Side-chain substitutions in a minibinder against an RNA 2-O ribose methyltransferase domain

The binder covers a patch of strands and loops on an alphaproteobacterial protein containing an RNA 2-O ribose methyltransferase substrate binding domain. The strands present tryptophan, isoleucine and tyrosine side chains, and the loops present hydrophobic groups, acidic groups and exposed backbone. All structures here are computed, and the effect of each sequence change is inferred from a prediction rather than measured.

Target sequence: MNKYTKLYGHHASSHALSNKERIIKEVFVTKNAHKKITENYKITLDKFNTKIVESKLISGMLEGNQVHQGILVVAEKKKMVEINQYNFSNCERVVFLDNVIDPRNIGAIIRTCAAFNCKTIITTNKFDQLDEGIIAKAASGGLEYTNIITSGNLSNCLVELKKNKFWVIGFDSEAESNIEDSVFNFHDRIVLIFGDEGKGMRNLTKKLCDITYRINTMGEIKSLNVSVAIGIILDKVSLNSRQDGV

Starting binder sequence: DDDDDFDDDDDDDDDNFTLEEYVQFYLYQYAKDVPEEDAKEEFKKFYKKLTKSQRKEFKKLLKKFLERQ

Co-folded model of the target and the binder:
């Protein structure tokens, strides 16, 4: 039981079924969802232990009023990797979450990271206790394309990243430097650190940053949702990766 | 000649870097396509265009870069 998770929704289910590294135990699907997933995602559901069922049976297998869209996939949980076992040789961008634990925020962050091809996310080991189905649904399939590193000691992760030649860049609404005015060229390995929405980055995390930046805001509400802040920065990093040659 | 003309205009910084250290970091971080023989002149052009705040940021990053060596 603890080895398996229940994935649901068209995007999360289809990307899990397409992921050759994900071990699939069983698929429950309605006739309508079977047709849509076969046609839209080009998945041959017959390759799996697939049962055509009524929507009500799927609803009964899930707690609460989850929107399953007529598909539920029983799969082995995604393997989480410790920092000391992770291969950074092809990793140039890391999103580092300093105690962000709301599963819907984490799902949105994973979706955004996957969309920008930022495949490595570091977070607290409390992530291991979260419902993967909720995260996978919110990530809209992005969970299958990202590597989640969990740790009980986030500060040691930053030390290890510095040993791997990463620049450590923190984002803090009170930072002296505005990211828009930065001379930093984002062509090297970088860690992008985001803190809790209420408290921001912890003080020890701030001390380990090579530099901190703020996102410039002009309105009466000064704080951004953490997933929005990450989207803004990942877009800027992808646009500003070339050398400023003037 | 041009080595003697370089002036670091940030009065508040206790760190003193040589022109060679400035150019080393410039080449590392900014200058993938600059021929080595042009590096000093291209760095000086780049640095003169920076604001005072941007030069302070550059020096902070340069210090971190040298510590990584």
């Amino acid at each position: 039981m603890n080895k398996y998770t229940k994935l649901y929704g068209h995007h999360a289910s289809s990307h899990a079924l397409s992921n050759k590294e994900r071990i699939i135990k069983e698929v429950f699907v309605t006739k309508n969802a079977h047709k849509k997933i076969t046609e839209n995602y080009k998945i041959t559901l017959d390759k799996f232990n697939t049962k055509i069922v009524e929507s009500k049976l799927i609803s009964g297998m899930l707690e609460g009023n989850q929107v399953h869209q007529g598909i539920l996939v029983v799969a082995e949980k995604k393997k989480m990797v410790e920092i000391n076992q992770y291969n950074f040789s092809n990793c140039e961008r890391v999103v580092f979450l300093d105690n962000v634990i709301d599963p819907r925020n984490i799902g949105a962050i994973i979706r955004t990271c996957a969309a920008f091809n930022c495949k490595t996310i570091i977070t607290t080991n409390k992530f291991d206790q979260l419902d993967e189905g909720i995260i996978a649904k919110a990530a809209s399939g992005g969970l299958e394309y990202t590597n989640i590193i969990t740790s009980g000691n986030l500060s040691n992760c930053l030390v290890e990243l510095k040993k791997n030649k990463f620049w450590v860049i923190g984002f803090d609404s009170e930072a002296e430097s505005n990211i828009e005015d930065s001379v930093f060229n984002f062509h090297d390995r970088i860690v992008l650190i985001f803190g809790d929405e209420g408290k921001g980055m912890r003080n020890l995390t701030k001390k380990l940053c090579d530099i901190t930046y703020r996102i410039n805001t002009m309105g009466e509400i000064k704080s951004l949702n953490v997933s929005v802040a990450i989207g803004i920065i990942l877009d800027k990093v992808s646009l500003n990766s070339r050398q400023d040659g003037v | 000649d041009d080595d003697d003309d370089f002036d670091d205009d940030d009065d508040d910084d206790d760190d003193n870097f040589t022109l060679e250290e400035y150019v080393q970091f410039y080449l590392y971080q900014y200058a993938k396509d600059v021929p080595e023989e042009d590096a000093k002149e291209e760095f000086k052009k780049f640095y003169k265009k920076l604001t005072k705040s941007q030069r302070k940021e550059f020096k902070k990053l340069l210090k971190k870069f040298l510590e990584r060596q």

The 69-residue binder meets the target mainly through helices 1 and 3. Below, residues numbered up to 69 are the binder's, and all higher numbers are the target's. Each trial modifies the template, the best design so far, which is initially the starting sequence.

Trial 1. K32M, E57R and L61Q are made together. Loop residue Lys32 has no stable target contact. On helix 3, Glu57 hydrogen-bonds to the target's Ser182, Tyr213 and the Val183 and Phe184 backbone, while Leu61 rests against Trp167, Phe184 and Ile211. It would seem that these substitutions leave predicted affinity far lower. The variant cannot be placed reliably on the target. Reversing the charge of a hydrogen-bond acceptor and making a hydrophobic contact polar are both plausible causes.

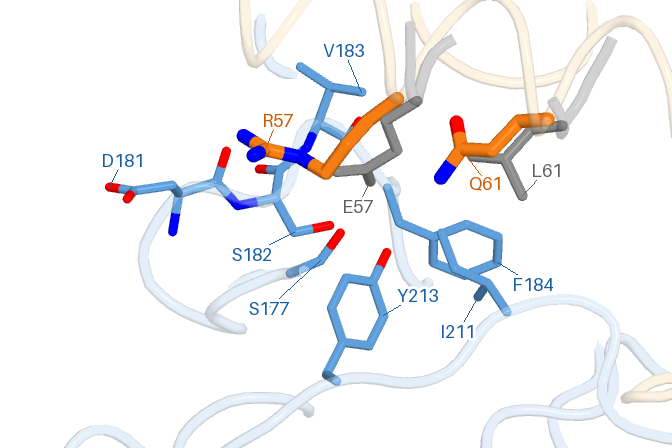
E57R and L61Q laid onto the template's pose near the target's Ser182, Phe184, Ile211 and Tyr213, with old side chains gray, new ones orange and target residues blue. Only one of the repeated predictions is pictured each time, with dashes for its possible hydrogen bonds; the text goes by what most predictions agree on, which may be fewer bonds.

Trial 2. A31Q and K32Y alter loop residues that graze the target's Gln243 and make no lasting contact, respectively, while L61K replaces the leucine lying against Trp167, Phe184 and Ile211. With these in place, the binder is predicted to underperform the template by a wide margin. Again no dependable binding mode emerges. A charge in Leu61's hydrophobic surroundings is the likeliest cause, although it is not tested alone.

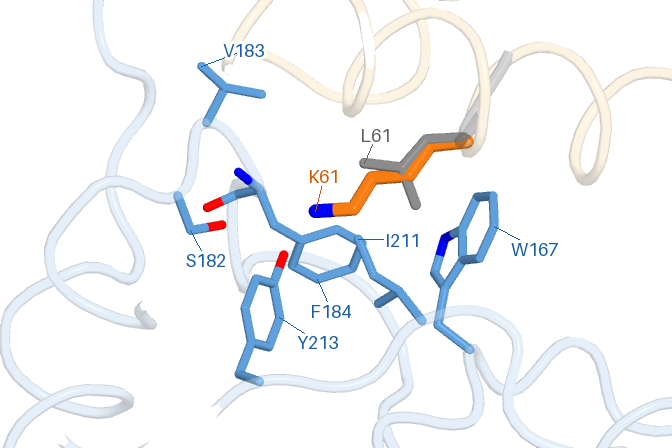
L61K laid onto the template's pose near the target's Trp167, Phe184 and Ile211.

Trial 3. Q29N, E57Y and R68K change the helix 1 glutamine bonded to the target's Asn185 backbone, the glutamate bonded to Ser182 and Tyr213, and the helix 3 arginine that lies on Trp167 and bonds to the Lys165 backbone. In comparison to the template, this binder shows a large loss of predicted affinity. Its position on the target is uncertain. Tyrosine probably cannot reproduce the carboxylate's hydrogen bonds, but the other substitutions may contribute.

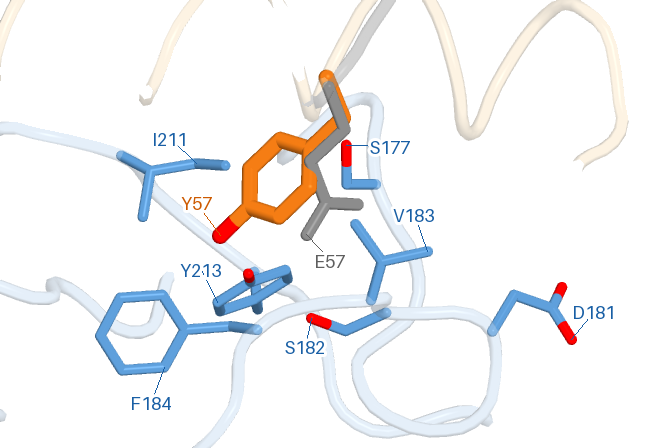
E57Y laid onto the template's pose near the target's Ser182, Val183 and Tyr213.

Trial 4. K64Y replaces a helix 3 lysine that lies against the target's Trp167 and Asp210. The substitution seems to leave predicted affinity about where it was, and the template is unchanged. Tyr64 touches the same residues, while Tyr28 gains contact with His187, and Gln29 with Phe184 and Asn185. An aromatic ring apparently serves no better here than lysine's aliphatic chain.

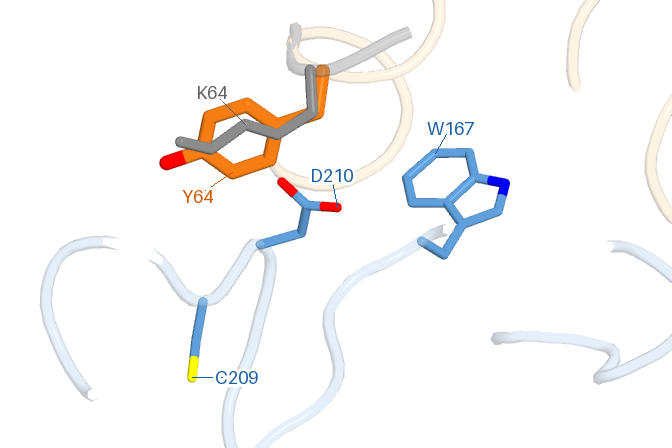
K64Y beside the target's Trp167, Cys209 and Asp210.

Trial 5. Y28K, Q29H and E57M replace residues that hydrogen-bond to the target's Asp188, the Asn185 backbone, and Ser182 and Tyr213, respectively. With these in place, the binder is expected to underperform the template. Lys28 holds no stable contact, although His29 now reaches Trp167 and bonds to Asp188. Met57 touches Ile211 and Tyr213 without any hydrogen bonds, and Leu61 leaves Phe184. The histidine's gains probably fail to offset these losses.

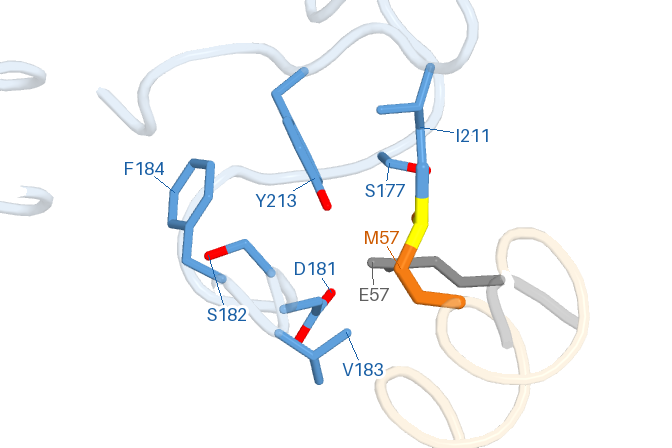
E57M near the target's Ser182, Ile211 and Tyr213.

Trial 6. K64R exchanges the lysine on the target's Trp167 and Asp210 for another basic residue. In comparison to the template, the binder shows a gain in predicted affinity, and it becomes the new template. Arg64 keeps both contacts and adds a hydrogen bond to the Asp210 backbone, which the longer reach of its guanidinium group probably allows. Elsewhere, Phe58 meets Val183, and Gln29 trades its side-chain bond to the Asn185 backbone for contact with Phe184.

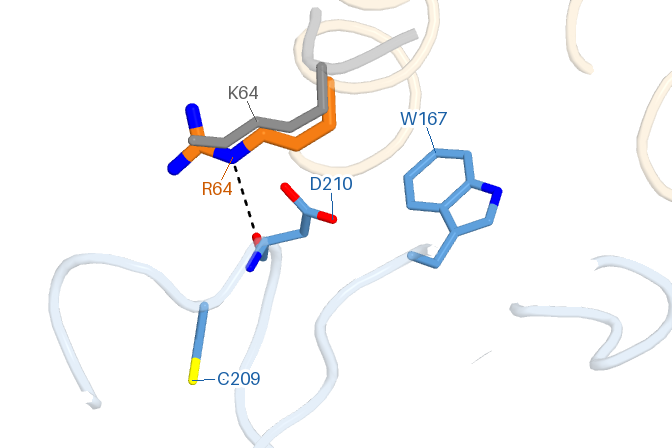
K64R beside the target's Trp167, Cys209 and Asp210.

Trial 7. Q29N, L50Y and F65W alter the residues that touch the target's Phe184 (from helix 1), Val183 (from a loop) and Trp167 (from helix 3). It would seem that they leave predicted affinity lower. Tyr50 and Trp65 keep their predecessors' partners, but Asn29 retains only a main-chain bond to Asn185. Tyr28 loses the packing and hydrogen bond it makes with Trp167 in the template, and Phe58 leaves Val183. The larger rings may displace neighboring side chains.

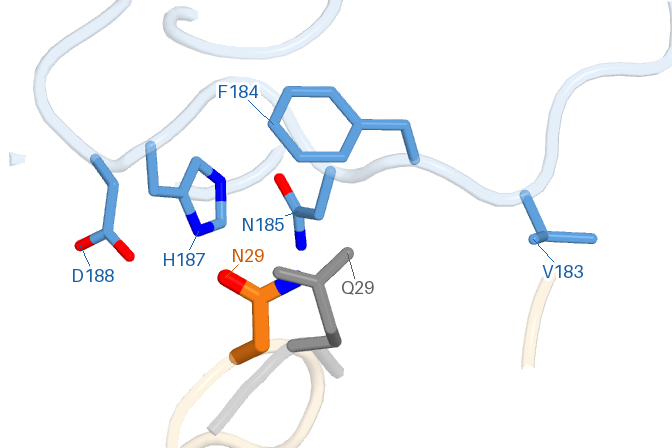
Q29N near the target's Val183, Phe184 and Asn185.

Trial 8. F65W alone enlarges the helix 3 ring that rests on the target's Trp167. With it in place, the binder is predicted to underperform the template. Trp65 still touches Trp167, but Tyr28 again loses its hold there, and Gln29 shifts from Phe184 back to the Asn185 backbone. In this setting the indole may crowd Tyr28, which could also account for part of the previous result.

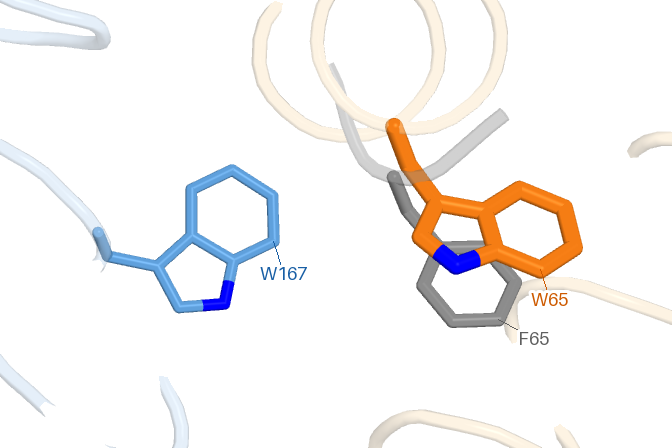
F65W beside the target's Trp167.

Trial 9. Y28H, E57L and F58L replace the tyrosine bonded to the target's Trp167 and Asp188, the glutamate bonded to Ser182 and Tyr213, and the helix 3 phenylalanine on Val183. Relative to the template, the binder shows a large loss of predicted affinity. His28 only brushes Asp188, Leu57 makes no hydrogen bonds as it lies against Asp181, Ile211 and Tyr213, and Leu58 stays on Val183. Gln54 and Arg68 also lose bonds to the target's backbone. Packing seems a poor replacement for these polar contacts.

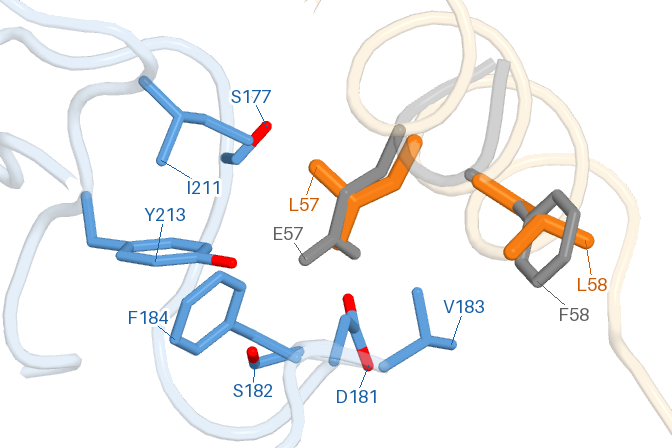
E57L and F58L near the target's Asp181, Val183, Ile211 and Tyr213.

Trial 10. Q29N, Y30N and K60L are combined. Gln29 touches the target's Phe184, its neighbor Tyr30 lies on Val183 and Asn185 and bonds to the Val183 backbone, and Lys60 on helix 3 touches Ile211. These substitutions appear to leave predicted affinity higher, and all are carried into the template. The Asn29 side chain bonds to the Val183 and Asn185 backbone, and its main chain to Asn185 and His187. Asn30 bonds to Asn185, and Leu60 offers Ile211 a fully hydrophobic partner. Asn29 lacks this network in trial 7, so removing Tyr30 may give it room, but no single substitution can be credited.

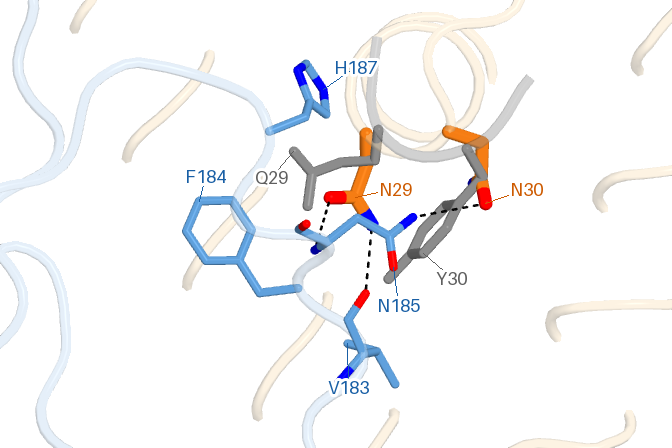
Q29N and Y30N along the target's Val183, Phe184, Asn185 and His187.

Trial 11. N29L, E57Q and R68Y change the asparagine bonded to the target's loop backbone, the glutamate bonded to Ser182 and Tyr213, and the arginine that now bonds to the Lys165 and Phe166 backbone and forms a salt bridge with Asp188. With these in place, the binder is expected to fall far short of the template. Leu29 cannot make side-chain hydrogen bonds, and Gln57 keeps Tyr213 but loses Ser182. Tyr68 stays on Trp167 and bonds to Asp210 instead of the arginine's polar partners, while Arg64 swaps its Asp210 backbone bond for a salt bridge. The combined polar losses probably explain the drop.

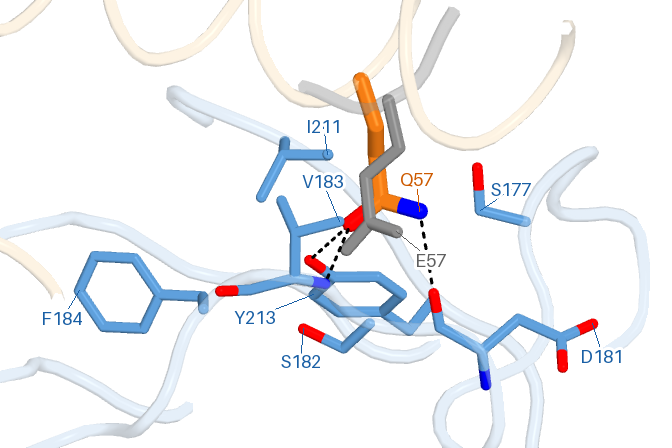
E57Q near the target's Asp181, Ser182, Val183 and Tyr213.

Trial 12. R64F replaces the arginine that lies on the target's Trp167 and bonds to the Asp210 backbone. In comparison to the template, the binder shows a loss of predicted affinity. Phe64 touches both residues but cannot donate that bond, and Arg68 loses its bond to Phe166, although Leu61 gains contact with Trp167. Together with trials 4 and 6, this suggests that arginine's advantage lies in hydrogen bonding rather than bulk.

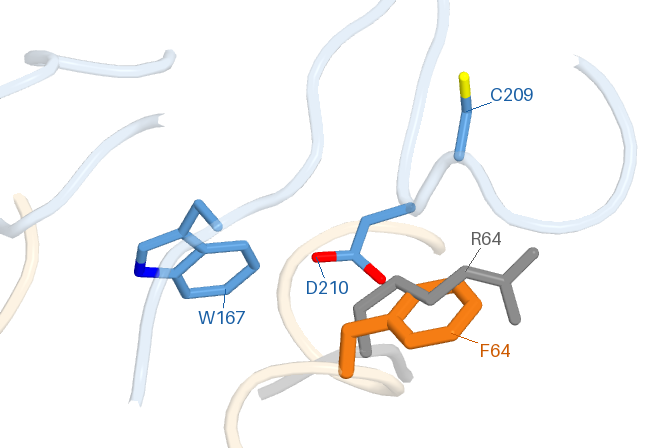
R64F beside the target's Trp167, Cys209 and Asp210.

Trial 13. Q54K changes a helix 3 glutamine that touches the target's Val183 and bonds to the Asp181 backbone. It would seem that predicted affinity stays about where it was, so the template keeps Gln54. Lys54 retains the Val183 contact and forms a salt bridge with Asp181 in place of the backbone bond. The two polar interactions appear roughly equivalent.

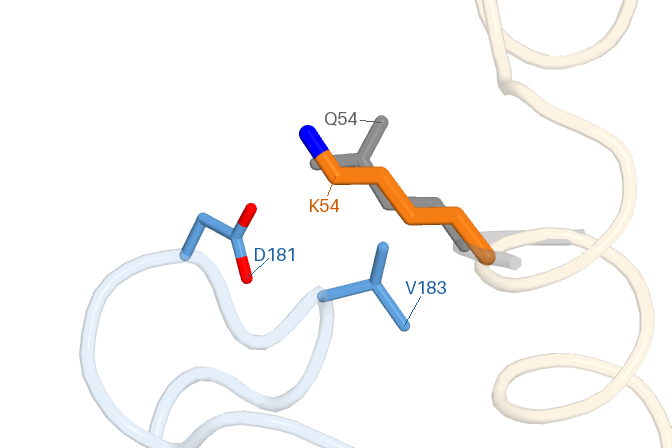
Q54K beside the target's Asp181 and Val183.

Trial 14. F65W again replaces the phenylalanine on the target's Trp167, now in the template carrying Asn29, Asn30 and Leu60. With it in place, the binder is predicted to roughly match the template, and Phe65 stays. Trp65 touches Trp167 and this time Tyr28 keeps its contacts, although Asn29 stops packing against Asn185 and Asn30 loses its bond there. The cost of tryptophan seems to depend on the surrounding sequence, and it brings no benefit in either setting.

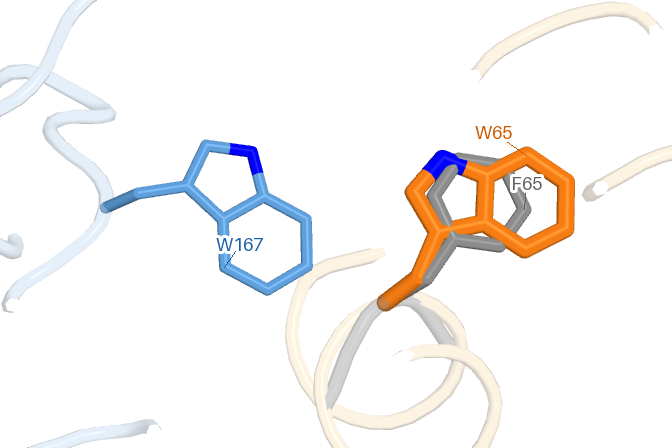
F65W beside the target's Trp167.

Trial 15. N29I, L60V and R68F replace the asparagine bonded to the target's Val183 and Asn185 backbone, the leucine on Ile211, and the arginine spanning Lys165, Phe166, Trp167 and Asp188. Relative to the template, the binder shows a loss of predicted affinity. Ile29 keeps only Phe184 and a main-chain bond to Asn185, Val60 still touches Ile211, and Phe68 merely grazes Lys165 and Phe166. New contacts elsewhere, including a salt bridge from Arg64 to Asp210, apparently do not repay the lost polar interactions.

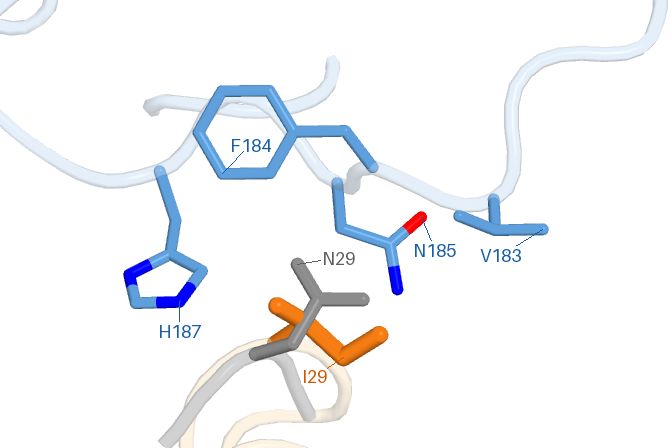
N29I near the target's Val183, Phe184, Asn185 and His187.

The best design overall is that of trial 10, carrying Q29N, Y30N, K60L and K64R. It is predicted to bind far better than the starting design, and its interface is modelled with confidence.

Final binder sequence: DDDDDFDDDDDDDDDNFTLEEYVQFYLYNNAKDVPEEDAKEEFKKFYKKLTKSQRKEFKLLLKRFLERQ

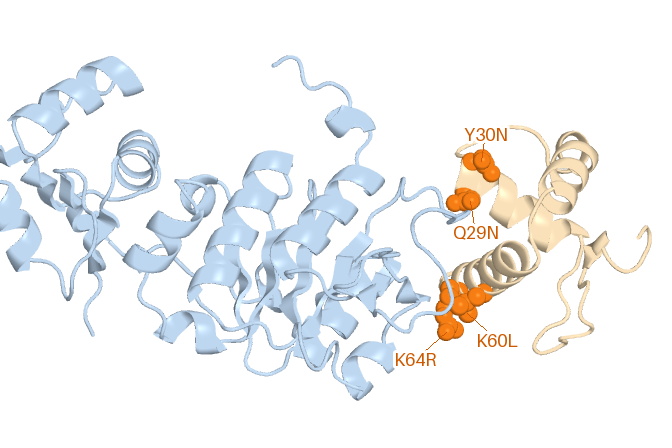
The final complex, with the target pale blue, the binder pale orange and side chains that differ from the start shown as orange spheres.

Against this target, the predictions favor hydrophobic packing interleaved with hydrogen bonds, many of them to loop backbone. The target's Trp167 is covered by the binder's Phe25, Tyr28, Arg64, Phe65 and Arg68. Nonpolar side chains at 50 and 58 meet Val183, and leucines at 60 and 61 meet Ile211, with Leu61 also on Phe184. The favored polar groups are glutamate at 57 for Ser182, Tyr213 and the Val183 backbone, tyrosine at 28 for Trp167 and Asp188, and asparagines at 29 and 30, introduced together with Leu60, for the loop around Asn185. Arginine suits 64 for the Asp210 backbone and 68 for the Lys165 and Phe166 backbone and Asp188. Lys56 pairs with Glu176, and position 54 accepts glutamine or lysine.

The predictions disfavor phenylalanine at 64 and give no reason to enlarge Phe65. They also argue against replacing Glu57, Tyr28 or Arg68, making 61 polar or charged, and making 29 aliphatic, although those changes are seen only in combination with others.